The target was a cupin type-2 domain-containing protein from the Microgenomates group.

Target sequence: MNHKENIDTLPTEQIHDGTAFVKRLVRVGKKNGRLQTFNYAWIKKGGQLESHAHPDGIEYYYFLSGSGKMLLDKDWLDVNSGDFVIVPPKTTHSLKNPHNEDLKFLTIRTLLT

Starting minibinder sequence: MSNLSRKELREVFIMIIEIIFGAFTGEIDEEEMTKQFKQFSPKQQEMYLEIMGDFKEALENDDDDDDDDDDI

Structure prediction before any mutation:
């Protein structure tokens, strides 16, 4: 039921067989309208979020702390705390953390309409 | 209808992030959020309200749906 949540109590999942970790704040699938997911994620030193794409949605990244490199199709971007990145549908993207500090960020995925 | 500029989208989603993340951390400045919302265009306000409505509904319908894949 609706109640106050603390992010520290959410389970941590390791994803992509790598050093990427996620807490899923919203896990609702496509049946609840436009909002699909809301995640808090981080990548440890030398880790990565493996290359992938989402065919039906737009994904928004907001970087909370740390820095790293993000691939959007064929373009590599430097990403830093405070950066906001829009990932259009069918855009191949990945994320690397070559630095010592954890790269922490939020993702929101929405349907096109 | 939802043809917001990149800047307008950024403004809306940063506010959405601050509200949703703040709800989980307990850190929300309601006065600042109200001021920011009032400065949004009608299209920005519409998008904000739609996403926040979906968020509320997701909280009420919490864990019976399919698990997502490993992607984020």
């Amino acid at each position: 039921m609706n109640h106050k949540e603390n992010i520290d109590t959410l389970p941590t999942e390791q994803i992509h067989d790598g050093t990427a970790f996620v807490k899923r704040l919203v896990r609702v699938g496509k049946k609840n309208g436009r909002l699909q997911t809301f995640n808090y994620a981080w990548i440890k030193k030398g880790g990565q979020l493996e290359s992938h794409a989402h065919p039906d949605g737009i994904e928004y990244y907001y970087f909370l702390s740390g820095s790293g490199k993000m691939l959007l199709d064929k373009d590599w971007l430097d990403v830093n705390s405070g950066d906001f990145v829009i990932v259009p549908p069918k855009t191949t993207h990945s994320l690397k953390n070559p630095h010592n500090e954890d790269l922490k960020f939020l993702t929101i995925r929405t349907l096109l309409t | 209808m939802s043809n917001l500029s990149r800047k307008e989208l950024r403004e809306v989603f940063i506010m959405i992030i601050e509200i949703i993340f703040g709800a989980f951390t307990g850190e929300i400045d309601e006065e600042e959020m109200t001021k920011q919302f009032k400065q949004f265009s009608p299209k920005q306000q519409e998008m904000y309200l739609e996403i926040m409505g979906d968020f509320k509904e997701a909280l009420e319908n919490d864990d019976d749906d399919d698990d997502d894949d490993d992607d984020i």

All structures and binding outcomes described here came from computation rather than experiment.

## Round 1

With the binder swaps F13Y, I17V, I20A and I51V, predicted affinity fell sharply. The variant could not be placed reliably on the target. In the starting design, binder Phe13, Ile17 and Ile20 covered a hydrophobic patch including target Phe38, Tyr60, Phe84 and Ile108, while binder Ile51 met target Leu35. Adding a hydroxyl and trimming the other side chains may have spoiled this fit.

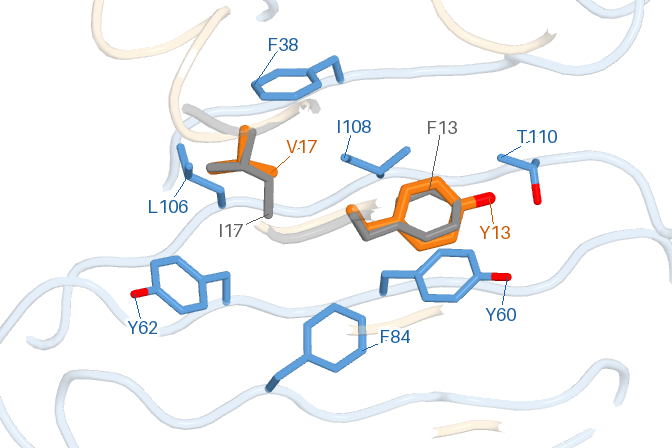
F13Y and I17V laid onto the earlier pose near target Phe38, Tyr60 and Ile108, with old side chains gray, new ones orange and target residues blue. Dashes in these pictures mark polar contacts in a single prediction; the text follows the consensus of the predictions, so the two can differ.

## Round 2

S2L, I17V and D67V lowered predicted affinity. Binder Val17 kept target Tyr62 and Leu106 but no longer reached Phe38 or Ile108, suggesting that the patch needed isoleucine's extra carbon. Binder Val67 exchanged a salt bridge to target Arg27 for contact with Val28 and Gly29. Binder position 2 stayed clear of the interface.

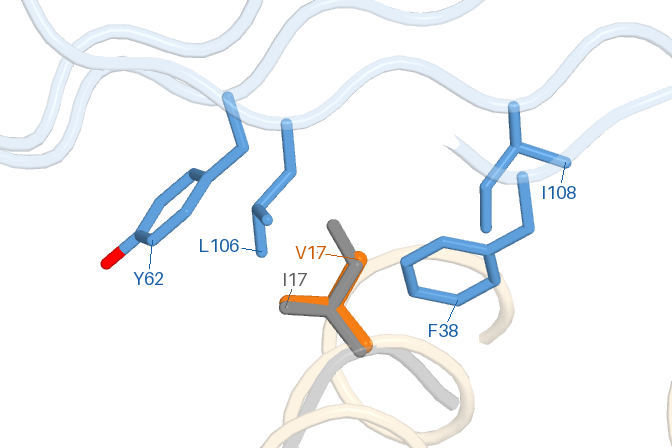
I17V with target Phe38, Tyr62, Leu106 and Ile108.

## Round 3

Predicted affinity fell after T25L, D54E and E60Q, and the binding mode became uncertain. Binder Asp54 had hydrogen-bonded to the backbone of target Arg34 and Leu35, a geometry that the longer glutamate may not have matched. Binder Thr25 and Glu60 had made little or no contact.

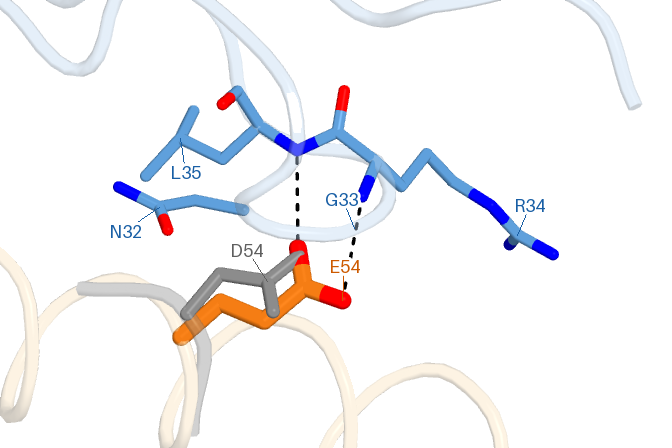
D54E beside target Arg34 and Leu35.

## Round 4

F21W, D63N and I72V raised predicted affinity, and this variant became the incumbent. Binder Trp21 retained target Ile7, Leu64 and Leu106 and added Leu25 and Tyr40, so its larger ring plausibly filled the site better. Binder Val72 kept target Ile15 and Leu49 and gained Thr107, but lost Val22, Asn39 and Phe105. Binder Asn63 only grazed target Lys30. The swaps' separate contributions were unresolved.

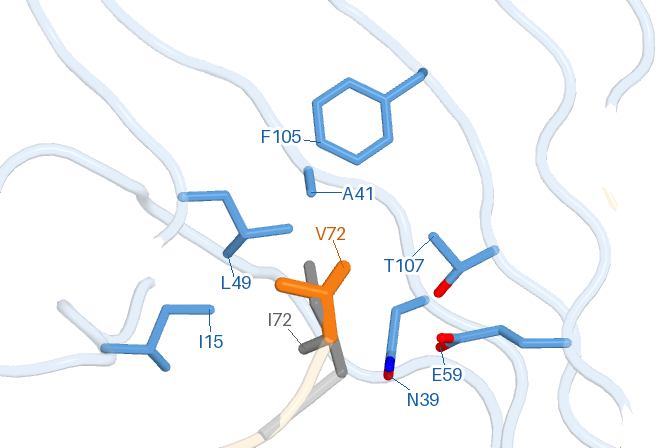
I72V among target Ile15, Leu49, Phe105 and Thr107.

## Round 5

The combination F24Y, D54K and D64N brought a large fall in predicted affinity. No dependable pose emerged. Binder Phe24 had nestled against target Ile7, Leu10 and Leu25, where a hydroxyl might be hard to accommodate. The other swaps removed the carboxylates that bonded binder Asp54 to the target backbone and binder Asp64 to target Arg27.

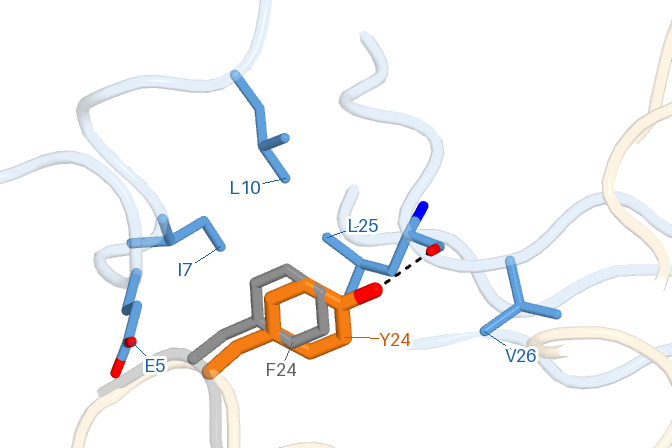
F24Y near target Glu5, Ile7, Leu10 and Leu25.

## Round 6

With A58E alone, predicted affinity rose, giving a new incumbent. Binder Ala58 had only brushed target Val26, whereas Glu58 lay against target Gly29. The binder also settled differently: its Arg10 gained a hydrogen bond to target Tyr62 and its Ile20 reached target Leu25, while its Trp21 left target Leu64. Glu58 formed no salt bridge, so the benefit may have come from this repositioning.

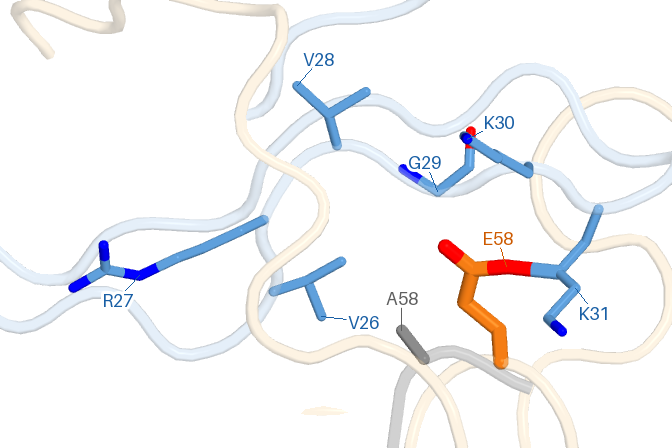
A58E beside the target stretch from Val26 to Lys31.

## Round 7

I14P, I17K, D62M and D65E sent predicted affinity steeply down, leaving no trustworthy model of the complex. Binder Ile14 and Ile17 had both rested on target Tyr62, with Ile17 also contacting Phe38, Leu106 and Ile108. Proline probably disrupted the first helix, and lysine would have brought charge into a nonpolar patch. Binder Asp62 and Asp65 had been peripheral.

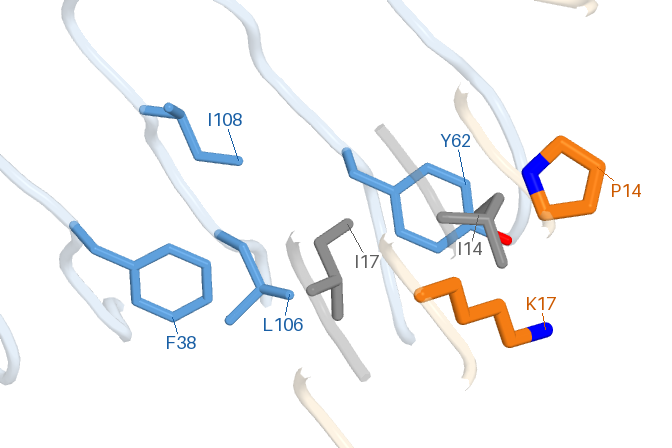
I17K and I14P laid onto the earlier pose near target Phe38, Tyr62, Leu106 and Ile108.

## Round 8

F13M, Q39K and the reversion E58A produced a rise in predicted affinity and were carried forward. Binder Met13 touched the same target residues as phenylalanine had: Tyr60, Phe84 and Ile108. Binder Lys39 made no lasting contact, and Ala58 again skimmed target Val26. The binder moved, bringing its Ile14 and Ile17 onto target Phe84, and its Glu18 replaced Arg10 in hydrogen-bonding to target Tyr62. Methionine's flexibility may have allowed this seating, though it was not tested alone.

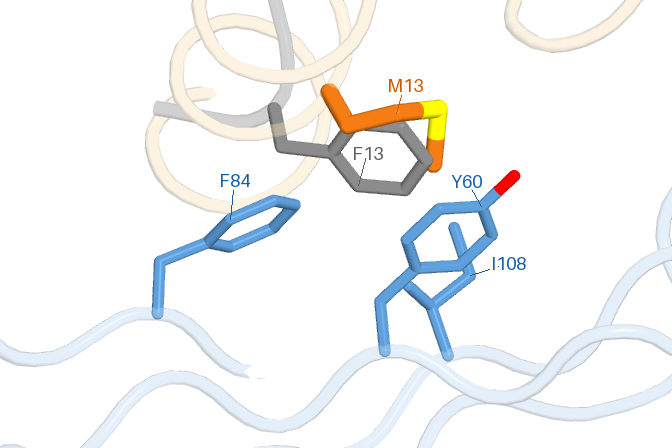
F13M against target Tyr60, Phe84 and Ile108.

## Round 9

Predicted affinity dropped with the single swap A58D. Binder Asp58 met target Lys30 without forming a salt bridge, and the contacts of binder Ile14 and Ile17 with target Phe84 disappeared, as did the Glu18 hydrogen bond. Since glutamate had helped an earlier design, the effect at position 58 seemed to depend on side-chain length or on the rest of the binder, rather than on charge alone.

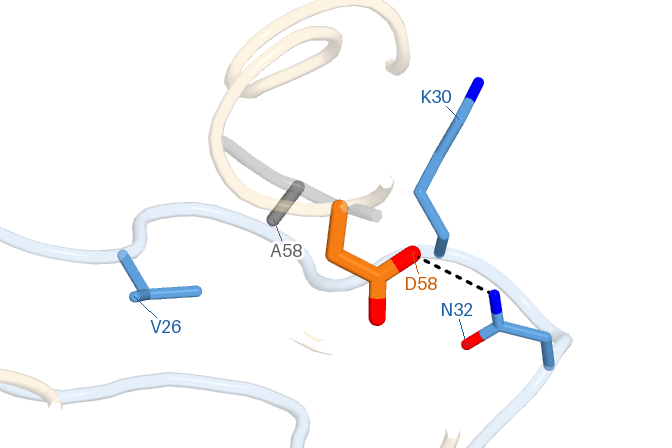
A58D near target Val26, Lys30 and Asn32.

## Round 10

L9A, N63L, D68Y and V72T left predicted affinity essentially unchanged, and the incumbent was retained. Binder Ala9 gave up leucine's contacts with target Tyr60 and Ile86. Meanwhile, binder Leu63 reached target Asn32, binder Tyr68 hydrogen-bonded to target Gln36 and Arg109, and binder Thr72 bonded to target Asn39. Gains along the tail may have offset the loss on the first helix.

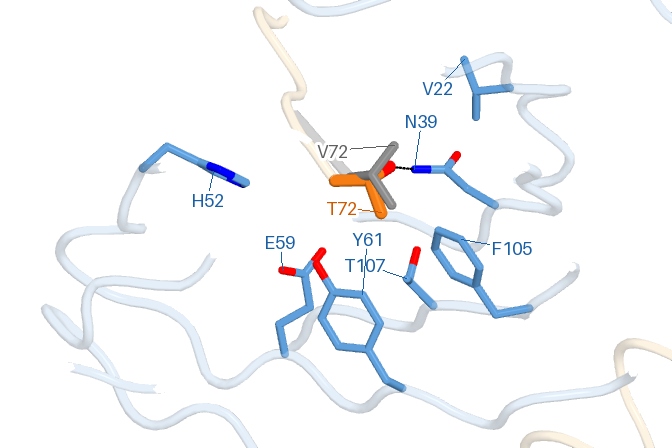
V72T among target Asn39, His52, Tyr61 and Thr107.

## Round 11

A fall in predicted affinity followed R10Y, G26S and E30D. Binder Tyr10 leaned on target Phe84 as arginine had, and binder positions 26 and 30 lost only faint contacts. These local changes did not explain the result, although elsewhere binder Ile17 lost target Leu106 and binder Glu18 lost its bond to target Tyr62.

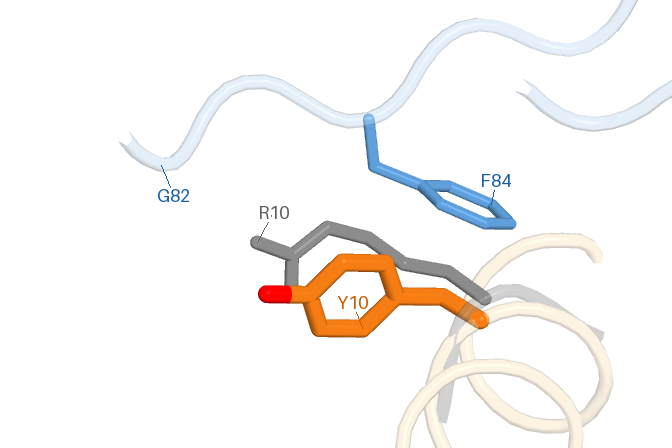
R10Y beside target Gly82 and Phe84.

## Round 12

With E18F, K56F, D62G and D68V, predicted affinity rose, and the variant replaced the incumbent. Binder Phe18 traded a hydrogen bond to target Tyr62 for nonpolar contact with Tyr62 and Leu64. Binder Val68 lay along target Arg27, Val28 and Gly29, where aspartate had hardly engaged. Binder Phe56 and Gly62 added little directly, but binder Phe24 regained a backbone hydrogen bond with target Ile7. Broader hydrophobic coverage was a plausible cause.

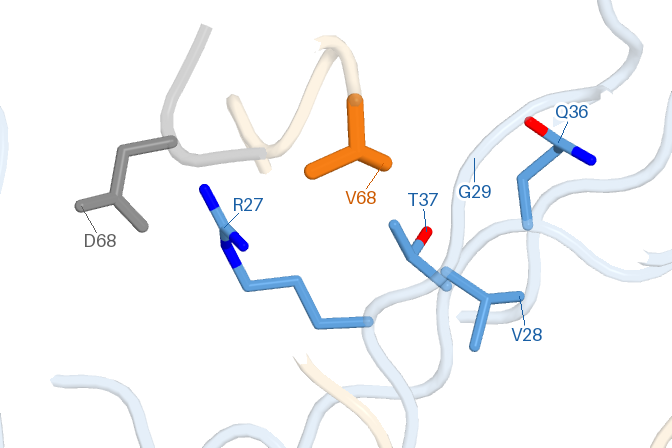
D68V near target Arg27, Val28 and Gly29, with the old binder laid onto the new pose.

## Round 13

L9I, F18Y and E50K reduced predicted affinity. Binder Ile9 kept target Tyr60 but lost Ile86. Binder Tyr18 hydrogen-bonded to target Tyr62 in place of phenylalanine's packing against Tyr62 and Leu64. At binder position 50, a salt bridge to target Arg34 gave way to neighboring positive charges, which probably repelled each other.

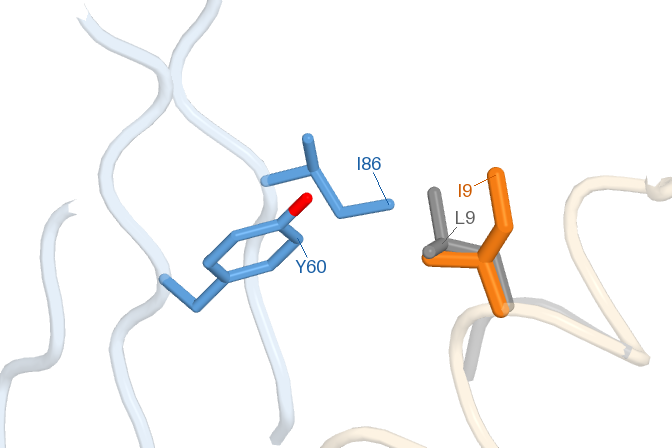
L9I with target Tyr60 and Ile86.

## Round 14

Predicted affinity fell far with L9D, M13I and W21M. Binder Met21 held only target Leu106, vacating the surface that tryptophan had covered on Ile7, Leu25, Tyr40 and Leu64. Binder Asp9 hydrogen-bonded to target Tyr60 but lost Ile86, while binder Ile13 preserved methionine's partners. Losing the large ring was a likely contributor.

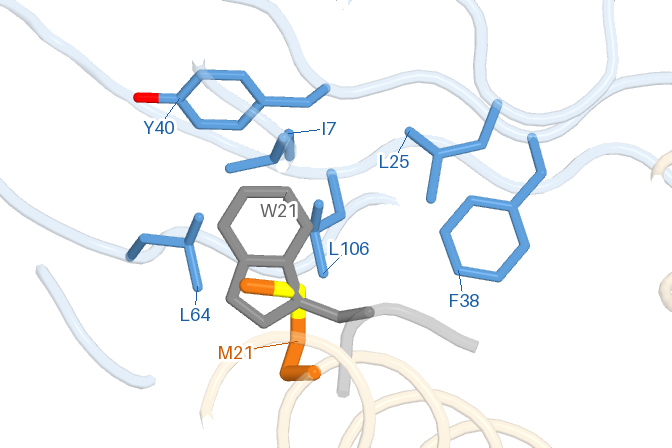
W21M amid target Ile7, Leu25, Tyr40, Leu64 and Leu106.

## Round 15

After L9T, F18V and D54T, predicted affinity declined. Binder Thr9 no longer reached target Ile86, and binder Val18 appeared too short to engage Tyr62 or Leu64. Binder Thr54 gained target Val28 and kept the backbone hydrogen bond to Arg34, but lacked the one to Leu35, consistent with aspartate fitting this loop more closely.

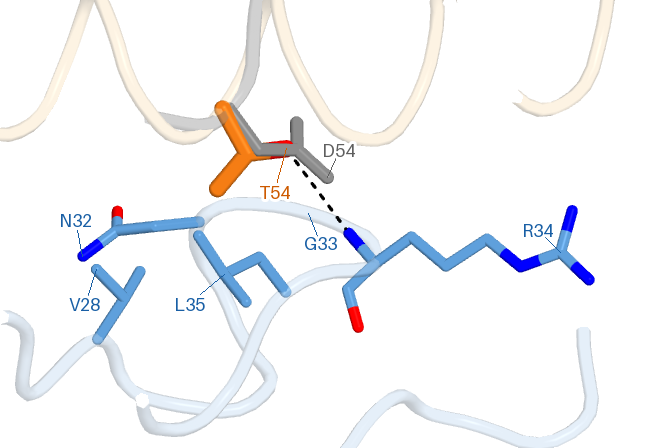
D54T beside target Val28, Gly33, Arg34 and Leu35.

## Round 16

L9E, M13L and G62D caused a steep fall in predicted affinity. Binder Glu9 lost both target Tyr60 and Ile86, and binder Leu13 kept Tyr60 but not Phe84 or Ile108. Binder Asp62 made no stable contact. Because phenylalanine, methionine and isoleucine had all spanned the patch from position 13, hydrophobicity alone seemed insufficient without a suitable shape.

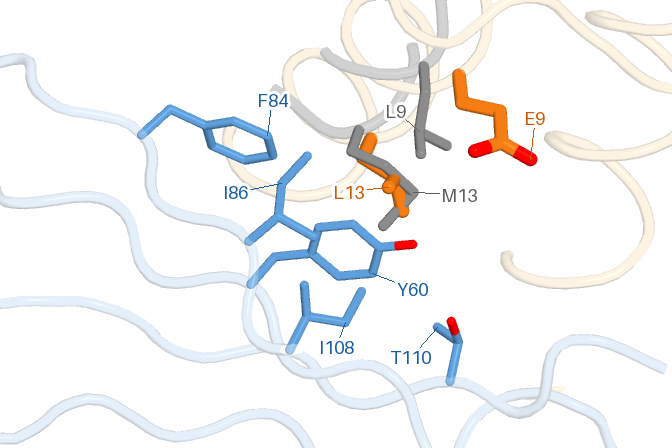
M13L and L9E near target Tyr60, Phe84, Ile86 and Ile108.

## Round 17

Predicted affinity went down with I14K, I51M and F55L. Binder Lys14 retained target Phe84 but lost Tyr62. On the third helix, binder Met51 lost target Arg34 and binder Leu55 lost target Val26, though both still touched Leu35. Thinner packing on both helices may have accounted for the fall.

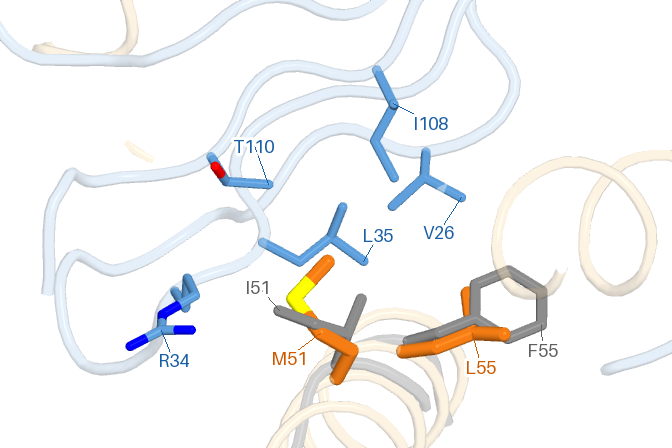
I51M and F55L near target Val26, Arg34, Leu35 and Thr110.

## Final design

The round 12 variant was best overall, with a confidently modelled interface and far higher predicted affinity than the start. It carried F13M, E18F, F21W, Q39K, K56F, D62G, D63N, D68V and I72V.

Final sequence: MSNLSRKELREVMIMIIFIIWGAFTGEIDEEEMTKQFKKFSPKQQEMYLEIMGDFFEALENGNDDDDVDDDV

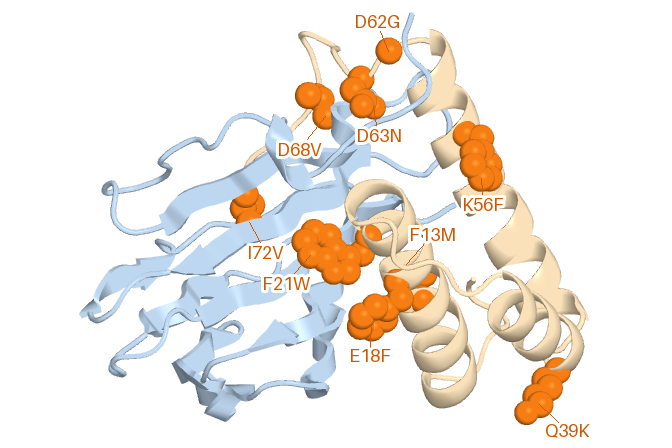
The final complex, with the target pale blue, the binder pale orange and side chains that differ from the start as orange spheres.

## What the predictions favored

Most swaps were tested in groups, so preferences at individual positions remained inferences. The predictions favored a continuous hydrophobic face on the binder's first helix. Leu9, Met13, Ile14 and Ile17 covered the target strands bearing Phe38, Tyr60, Tyr62, Phe84, Ile86 and Ile108. The large aromatics Phe18, Trp21 and Phe24 extended that cover over target Leu64, Tyr40, Leu25 and Ile7.

On the binder's third helix, they favored nonpolar Ile51 and Phe55 against target Leu35, acidic Glu50 opposite target Arg34, and the short carboxylate of Asp54 at the backbone of that target loop. The tail accepted more variety, ultimately pairing binder Asp64 and Asp70 with target Arg27 and placing binder Val68 and Val72 against target Val28 and Leu49, respectively.

The predictions generally disfavored shrinking binder positions 17, 18 or 21, introducing charge or proline at the first helix's hydrophobic positions, placing lysine opposite target Arg34, and replacing binder Asp54.